User: A glutamate sits between a tyrosine and a threonine on the helix this nanobody faces. The target is the Antitoxin SocA-like Panacea domain-containing protein from Thermoprotei.

Target sequence: MRDPCVVWFIAYKLNPNVSLNRLEDRLLLQKIGYMVQEILGYNLGYKFSWYSYGPYSRTLSRDLHAYETACIARGNMLDDRSLSQLVDRFTSIYVKAQSLCKDEPMARTLEIIASIHMLAKNTYPPSTDPVADLLRIKPYIRRTCAEEIERMLIEEGIIDRLGSDQVK

Starting nanobody: QVQLQESGGGLVQPGGSLRLSCAASGSINDNYSSGWYRQAPGKQRELVAAIGSDGFTGYADSVKGRFTISRDNAKNTVYLQMNSLKPEDTAVYYCTAYDRRIKTLYWGQGTQVTVSS

Computed backbone of the complex, before any changes:
Amino acid sequence: MRDPCVVWFIAYKLNPNVSLNRLEDRLLLQKIGYMVQEILGYNLGYKFSWYSYGPYSRTLSRDLHAYETACIARGNMLDDRSLSQLVDRFTSIYVKAQSLCKDEPMARTLEIIASIHMLAKNTYPPSTDPVADLLRIKPYIRRTCAEEIERMLIEEGIIDRLGSDQVK
Amino acid sequence: QVQLQESGGGLVQPGGSLRLSCAASGSINDNYSSGWYRQAPGKQRELVAAIGSDGFTGYADSVKGRFTISRDNAKNTVYLQMNSLKPEDTAVYYCTAYDRRIKTLYWGQGTQVTVSS
């Protein structure tokens, strides 16, 4: 069962001005969905693929549009306690990454987290150097941010670095 | 300053059909998202169908294949075609609309649907 309202709920908590009118916000919603499902292990029912802007689900995009009103209405009726632990776990990862990548906006930090995770775990074959692959595709990303975020993801046990056998 | 007016409810026999309409008046733009909720006596309000500003639709499992949501942008009206109606569909049906530009959620007053032999 697909659950787009969890994505809307987290996005609204982080930025109550999130809007489908802005491309940046549509991409932000995708990264939130990826992290909730693939990093936090909360089954939203979506499949993510690598597109021009990193991890993306067309089905999630359609559901975010279709259920926008319903998710906003549901947020007014939901017991927020059922989702508060998920928000706390999401925020913990984001805050750690943001401290390593100062001066970057939230959308860029989430983009880096989601992209590194997908390159490391959800591509075939897995990337042997996710930071290098990410920077080749998106040279505007600061190398030190990507490296520090990758290190944090490894330290948190979120990704396994197969490159430990490969890195000198 | 948007008002939603539902119409089309009524009494119908099991297996019958009804078409609900939700007309939006006032300053809502052409690409609003909308949906239908229902509330039976003694039960919580539940989502029935949703339609995004881009036209993608979603349905509750209990109505999939029987109900169809659609929109006529020229009339600022959203419809719910309800086929193969069952006594379990008896409820007050409410439409919603969300104007993304001003971040405002509107509700209609509700229309009664009764499915009974």
């Amino acid at each position: 069962m697909r659950d787009p309202c969890v994505v809307w709920f987290i996005a609204y908590k982080l930025n109550p001005n999130v809007s489908l009118n802005r491309l940046e916000d549509r991409l932000l919603l995708q990264k939130i969905g990826y992290m909730v499902q693939e990093i936090l292990g909360y089954n939203l029912g979506y499949k993510f693929s690598w597109y021009s802007y990193g991890p993306y689900s067309r089905t999630l995009s359609r559901d975010l549009h279709a259920y926008e009103t319903a998710c906003i209405a549901r947020g007014n009726m939901l017991d927020d306690r059922s989702l508060s632990q998920l928000v706390d776990r999401f925020t913990s990862i984001y805050v750690k990454a943001q401290s390593l990548c100062k001066d970057e906006p939230m959308a860029r930090t989430l983009e880096i987290i989601a992209s590194i995770h997908m390159l490391a775990k959800n591509t075939y074959p897995p990337s042997t150097d996710p930071v290098a692959d990410l920077l080749r595709i998106k040279p505007y990303i600061r190398r030190t941010c990507a490296e520090e975020i990758e290190r944090m993801l490894i330290e948190e046990g979120i990704i396994d670095r197969l490159g430990s056998d490969q890195v000198k | 300053q948007v008002q939603l007016q539902e119409s089309g409810g009524g009494l119908v026999q099991p297996g019958g059909s009804l078409r609900l309409s939700c007309a939006a008046s006032g300053s809502i733009n052409d690409n609003y998202s909308s949906g239908w909720y229902r509330q039976a006596p003694g039960k919580q309000r539940e989502l029935v169908a949703a339609i995004g500003s881009d036209g993608f639709t979603g349905y509750a499992d209990s109505v999939k294949g029987r109900f169809t949501i659609s929109r006529d942008n020229a009339k600022n009206t959203v419809y719910l075609q309800m086929n193969s109606l069952k006594p379990e569909d008896t409820a007050v049906y409410y439409c919603t609309a969300y104007d993304r530009r001003i971040k405002t959620l509107y509700w209609g007053q509700g229309t009664q649907v009764t499915v009974s032999s």

What surrounds that glutamate?

Expert: It is target E68, in a helical stretch from R62 to M77, beside a loop from P16 to N21. All structures and binding outcomes here are computational predictions, not experimental measurements. Numbering runs sequentially along each chain, without an antibody scheme, and residues belong to the nanobody unless marked as the target's. Each mutant is compared with the working design, the best so far.

User: What does F56Y+Y98F do?

Expert: F56 in CDR2 lies against target R62, and Y98 in CDR3 against target E68, T69 and I72. The mutant ranks worse, with no dependable bound pose. One ring gains a hydroxyl and the other loses one, and their effects cannot be separated here.

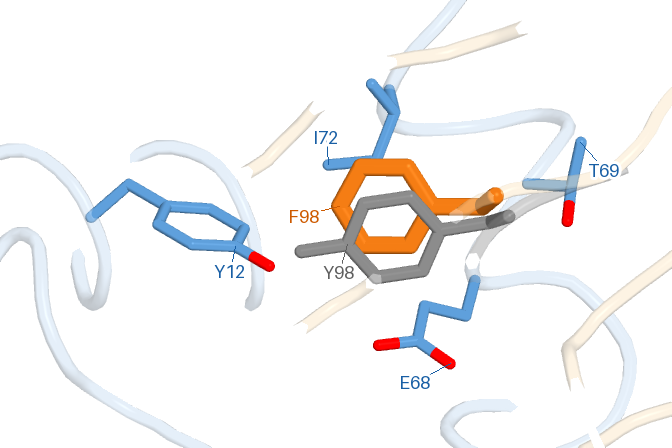
Y98F near target E68, T69 and I72, with the old side chain gray, the new one orange and target residues blue. Here and below, any dashes link polar atoms that lie close in one sampled model; the discussion ignores those that don't recur across predictions.

User: And Y98K?

Expert: This replaces the ring covering target E68, T69 and I72. Computed binding goes down sharply, and no clear pose emerges. Lysine could in principle pair with the glutamate, but a flexible chain probably cannot replace a broad ring.

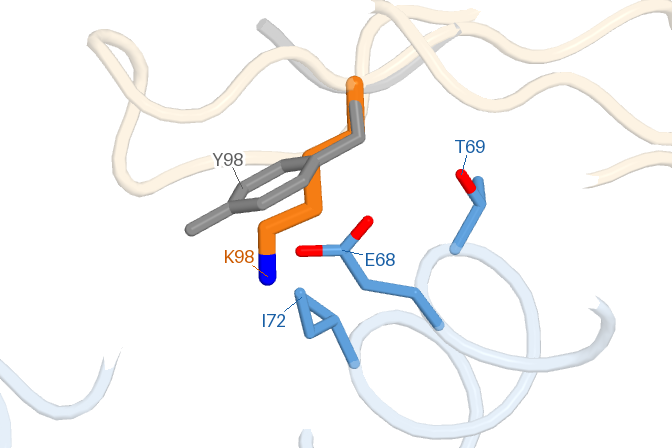
Y98K overlaid on the earlier pose, near target E68, T69 and I72.

User: What about K103S?

Expert: K103 in CDR3 rests against target N17. The substitution is expected to reduce affinity greatly, and the model cannot place the nanobody reliably. Serine may be too short to reach that loop.

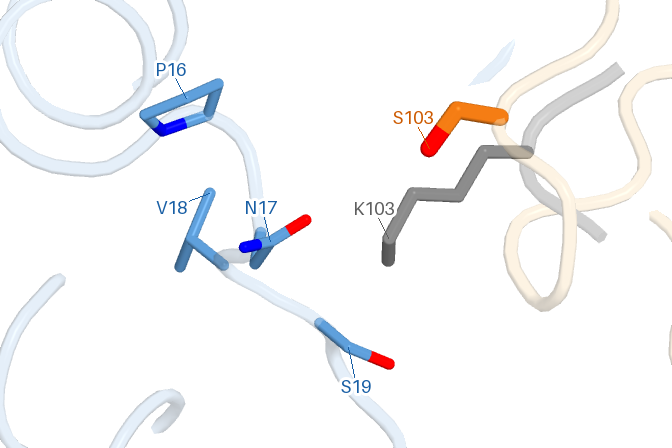
K103S overlaid on the earlier pose, beside target P16 to S19.

User: How does G58S+R100M fare?

Expert: G58 grazes target A66 and Y67. R100 touches target L20, hydrogen-bonds to target N21 and forms a salt bridge with target E68. The mutant ranks far worse, and its pose is uncertain. Methionine cannot reproduce arginine's charge pairing, a plausible cause, though G58S may contribute.

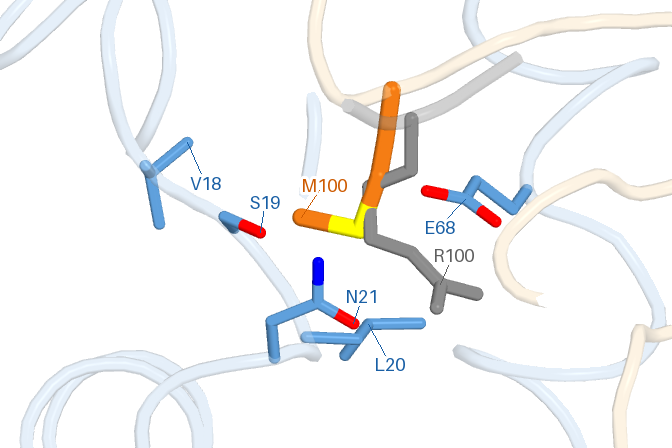
R100M overlaid on the earlier pose, near target L20, N21 and E68.

User: And S34I+L105I?

Expert: S34 in CDR1 brushes target T69, while L105 in CDR3 sits on target A73. The pair underperforms badly in silico and yields no trustworthy complex. Isoleucine branches close to the backbone, which might disturb the fit at either position.

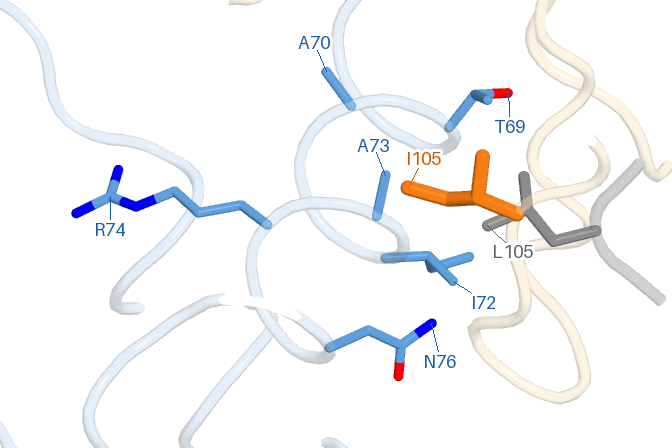
L105I overlaid on the earlier pose, near target T69, I72 and A73.

User: What happens with D54N?

Expert: D54 in CDR2 leans on target H65. The substitution is expected to enhance affinity, and this becomes the working design. N54 keeps that contact, the S34 backbone gains a hydrogen bond to target T69, and F56 now also meets target A66. A neutral amide may settle more easily than a carboxylate near the acidic target E68.

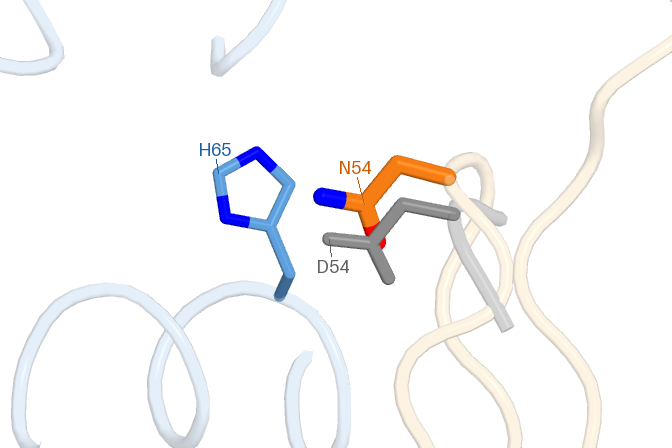
D54N beside target H65.

User: What about Y59S+Y98D?

Expert: Y59 makes a backbone hydrogen bond with target Y67, and Y98 covers target E68, T69 and I72. This mutant is much less likely to bind, by the model, which finds no firm pose. Two rings disappear, and aspartate may also repel the target's glutamate.

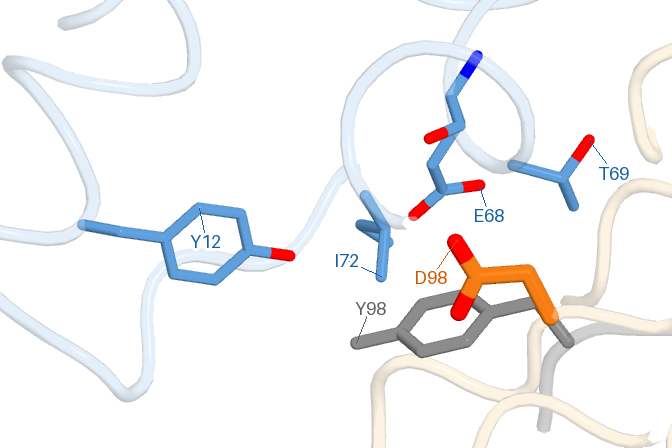
Y98D overlaid on the earlier pose, near target E68, T69 and I72.

User: And S33H+S34Y?

Expert: In the working design, S33 hydrogen-bonds to target E68, and the S34 backbone to target T69. Computed binding drops steeply, leaving the docking unresolved. Two rings may be too bulky where CDR1 approaches the helix so closely.

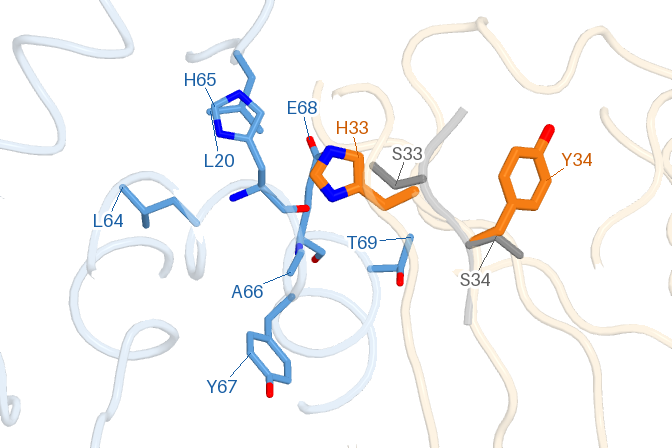
S33H+S34Y overlaid on the earlier pose, beside target H65 to T69.

User: How does Y98D+L105A do?

Expert: Y98 lies over target E68, T69 and I72, and L105 over target A73. The mutant ranks far worse, without a credible pose. Both substitutions remove nonpolar surface facing the helix. The shared Y98D makes aspartate a suspect, though it is not tested alone.

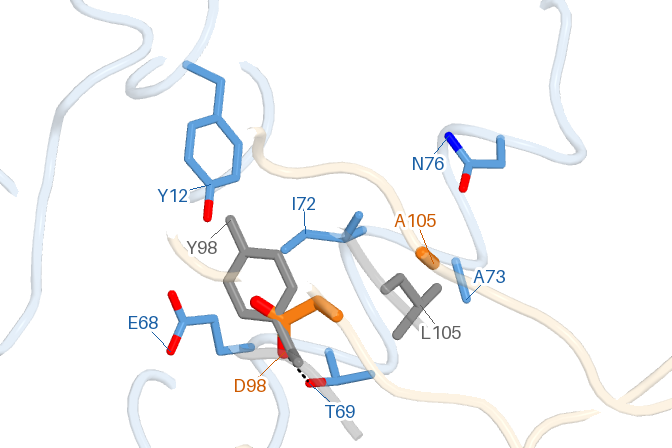
Y98D+L105A near target E68, T69, I72 and A73.

User: What about K103Q+L105F?

Expert: K103 now hydrogen-bonds to target N17, and L105 touches target A73. The pair is expected to reduce affinity substantially, and the complex is poorly defined. Lysine's lost reach or charge could matter, as could a ring in leucine's space.

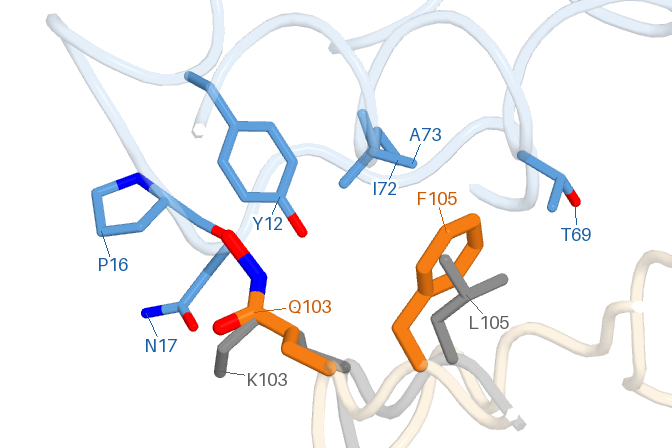
K103Q+L105F near target N17, I72 and A73.

User: And S53P+T57G?

Expert: In CDR2, S53 has no consistent target contact, and T57 only skims target A66. The mutant underperforms by a wide margin in silico, with no settled pose. Such light contacts do not explain this, but proline and glycine might reshape the loop.

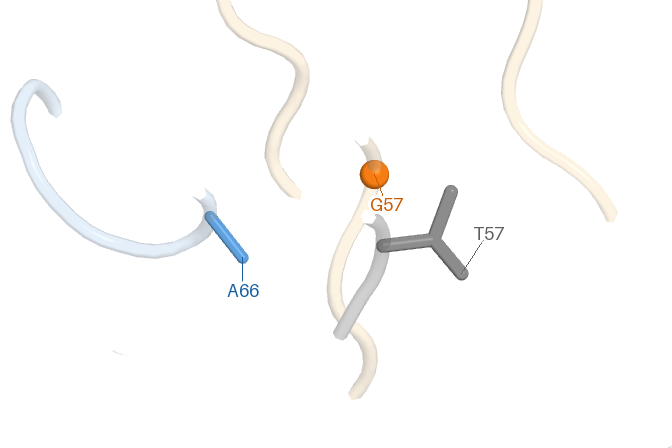
T57G beside target A66.

User: What does S33G+S34A do?

Expert: These serines hydrogen-bond to the target, S33 to E68 and S34, through its backbone, to T69. Computed binding goes up, and both substitutions enter the working design. The backbone bond to target T69 now comes from G33, while A34 makes only slight contact. Y37 gains contact with target A73, and G52 forms a backbone-to-backbone hydrogen bond with target A66. Trimming CDR1 may let the helix sit closer, though neither substitution can be credited alone.

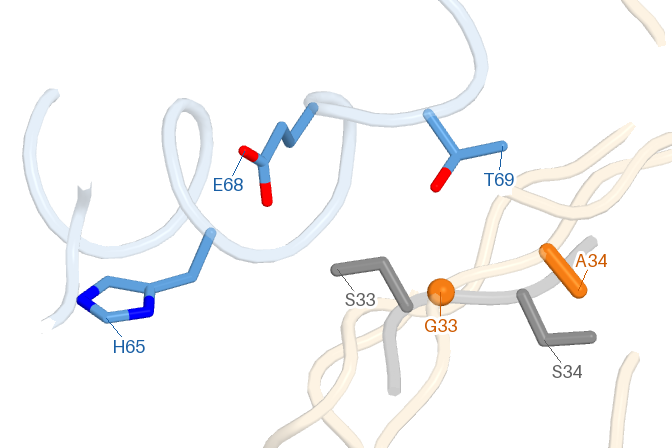
S33G+S34A near target H65, E68 and T69.

User: What about G35M+F56I?

Expert: G35 lightly touches target T69, and F56 spreads over target R62, H65 and A66. The mutant ranks much worse and has no reliable pose. Methionine may crowd the helix, or isoleucine may cover too little of the ring's patch.

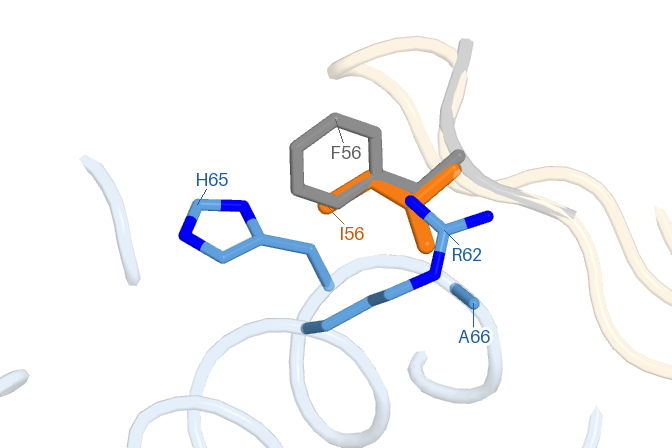
F56I overlaid on the earlier pose, near target R62, H65 and A66.

User: And T57A+T96P?

Expert: Both threonines make glancing contacts, T57 with target R62 and A66, and T96 with target T69 and A73. By the model, this mutant is far less likely to bind, and its placement is unclear. Proline could disrupt the strand leading into CDR3, but the contacts leave the cause open.

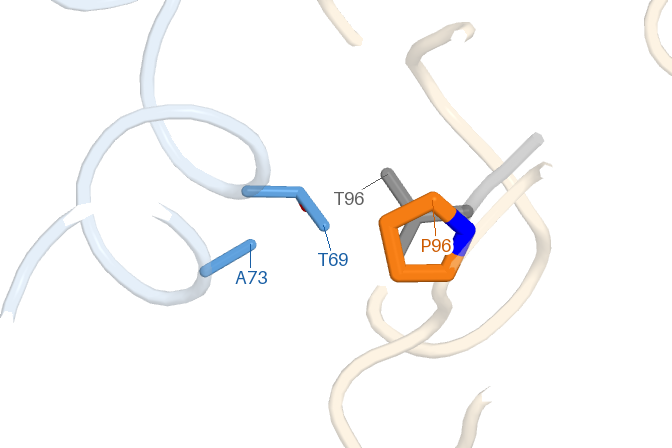
T96P near target T69 and A73.

User: How does G33L+I51L fare?

Expert: G33 makes its backbone hydrogen bond to target T69, and I51 grazes target A66. Computed binding falls markedly, with no convincing pose. Leucine at 33 may push the helix away, consistent with the histidine mutant, although both carry a second substitution.

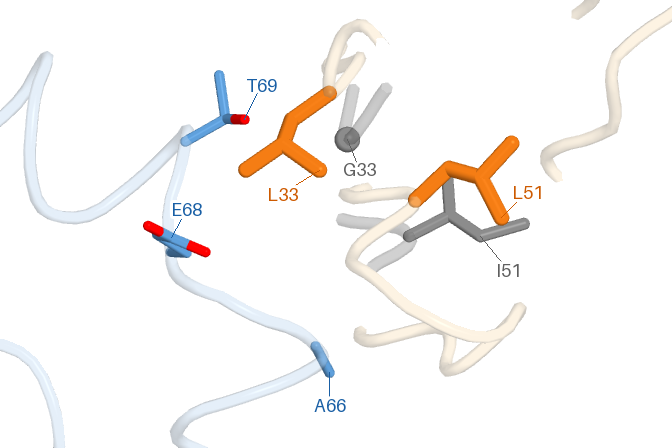
G33L+I51L near target A66, E68 and T69.

User: What about N54L+K103N?

Expert: N54 rests on target H65, while K103 both touches and hydrogen-bonds to target N17. The mutant underperforms in silico. L54 still meets target H65, but N103 hardly reaches target N17, and R100 loses its hydrogen bond to target N21. The shorter side chain at 103 may loosen CDR3's hold on the loop, though N54L could share responsibility.

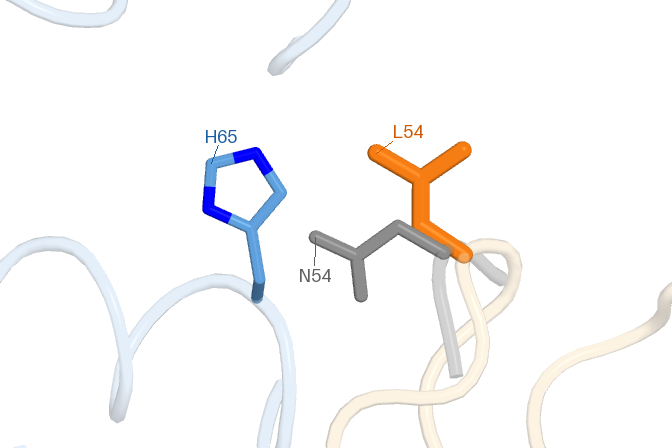
N54L beside target H65.

User: And G35A+Y98F?

Expert: G35 brushes target T69, and Y98 now lies against target T69 and I72. The mutant ranks better and becomes the working design. A35 nestles against target A70, and F98 covers target E68 as well as T69 and I72. The added methyl plausibly fills a small gap, while the ring seems not to need its hydroxyl. Y98F also appears in the lower-ranking F56Y+Y98F, so its partner or the background probably matters.

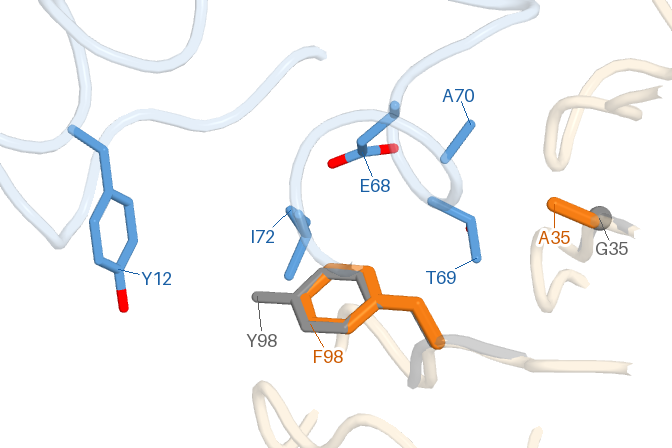
G35A+Y98F near target E68, T69, A70 and I72.

User: What does A34H do?

Expert: A34 makes slight contact with target T69. Computed binding is essentially unchanged, so the working design keeps alanine. H34 forms a backbone hydrogen bond to target T69, which needs no particular side chain. Position 34 evidently can accommodate a ring, so bulk there may not explain the earlier CDR1 results.

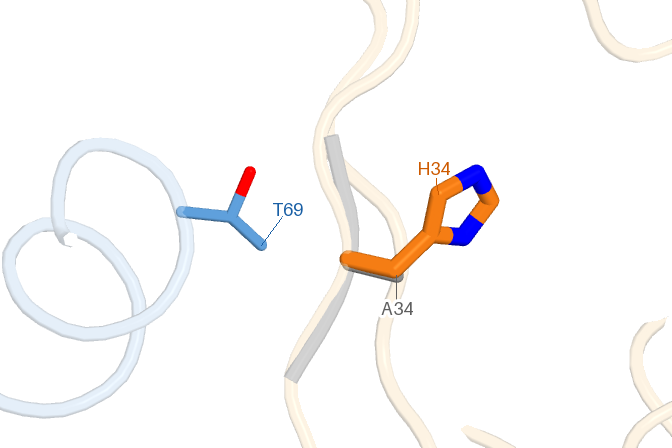
A34H beside target T69.

User: Which design comes out best overall?

Expert: The one carrying S33G+S34A+G35A+D54N+Y98F. It ranks far better than the start in silico, with a confidently modelled interface.

Final nanobody: QVQLQESGGGLVQPGGSLRLSCAASGSINDNYGAAWYRQAPGKQRELVAAIGSNGFTGYADSVKGRFTISRDNAKNTVYLQMNSLKPEDTAVYYCTAFDRRIKTLYWGQGTQVTVSS

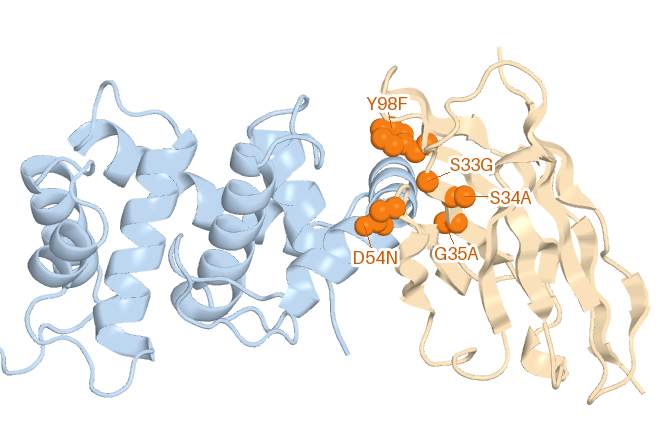
The whole final complex, with the target pale blue, the nanobody pale orange and side chains that differ from the start as orange spheres.

User: What does this target want from a binder?

Expert: The predictions favor a close fit along the helix, with small residues in CDR1: glycine at 33, bonding through its backbone to target T69, and alanine at 35 against target A70. Position 34 accepts alanine or histidine.

In CDR2, they favor asparagine over aspartate at 54 beside target H65, and keeping F56 against target R62 and A66. G52, T57 and Y59 add backbone hydrogen bonds. The framework contributes too, with Y37, R45, L47 and W107 together covering target Y67, A70, A73 and M77.

In CDR3, the predicted preference is an aromatic ring at 98 over target E68, T69 and I72, arginine at 100 linking target E68 and N21, and leucine at 105 on target I72 and A73. Lysine at 103 is worth keeping, since every mutant replacing it ranks worse, although it is not among the final design's main contacts.

The predictions argue most directly against lysine at 98 and serine at 103. On the weaker evidence of paired substitutions, they also discourage aspartate at 98, bulk at 33 or 35, losing the arginine at 100, and proline at 53 or 96.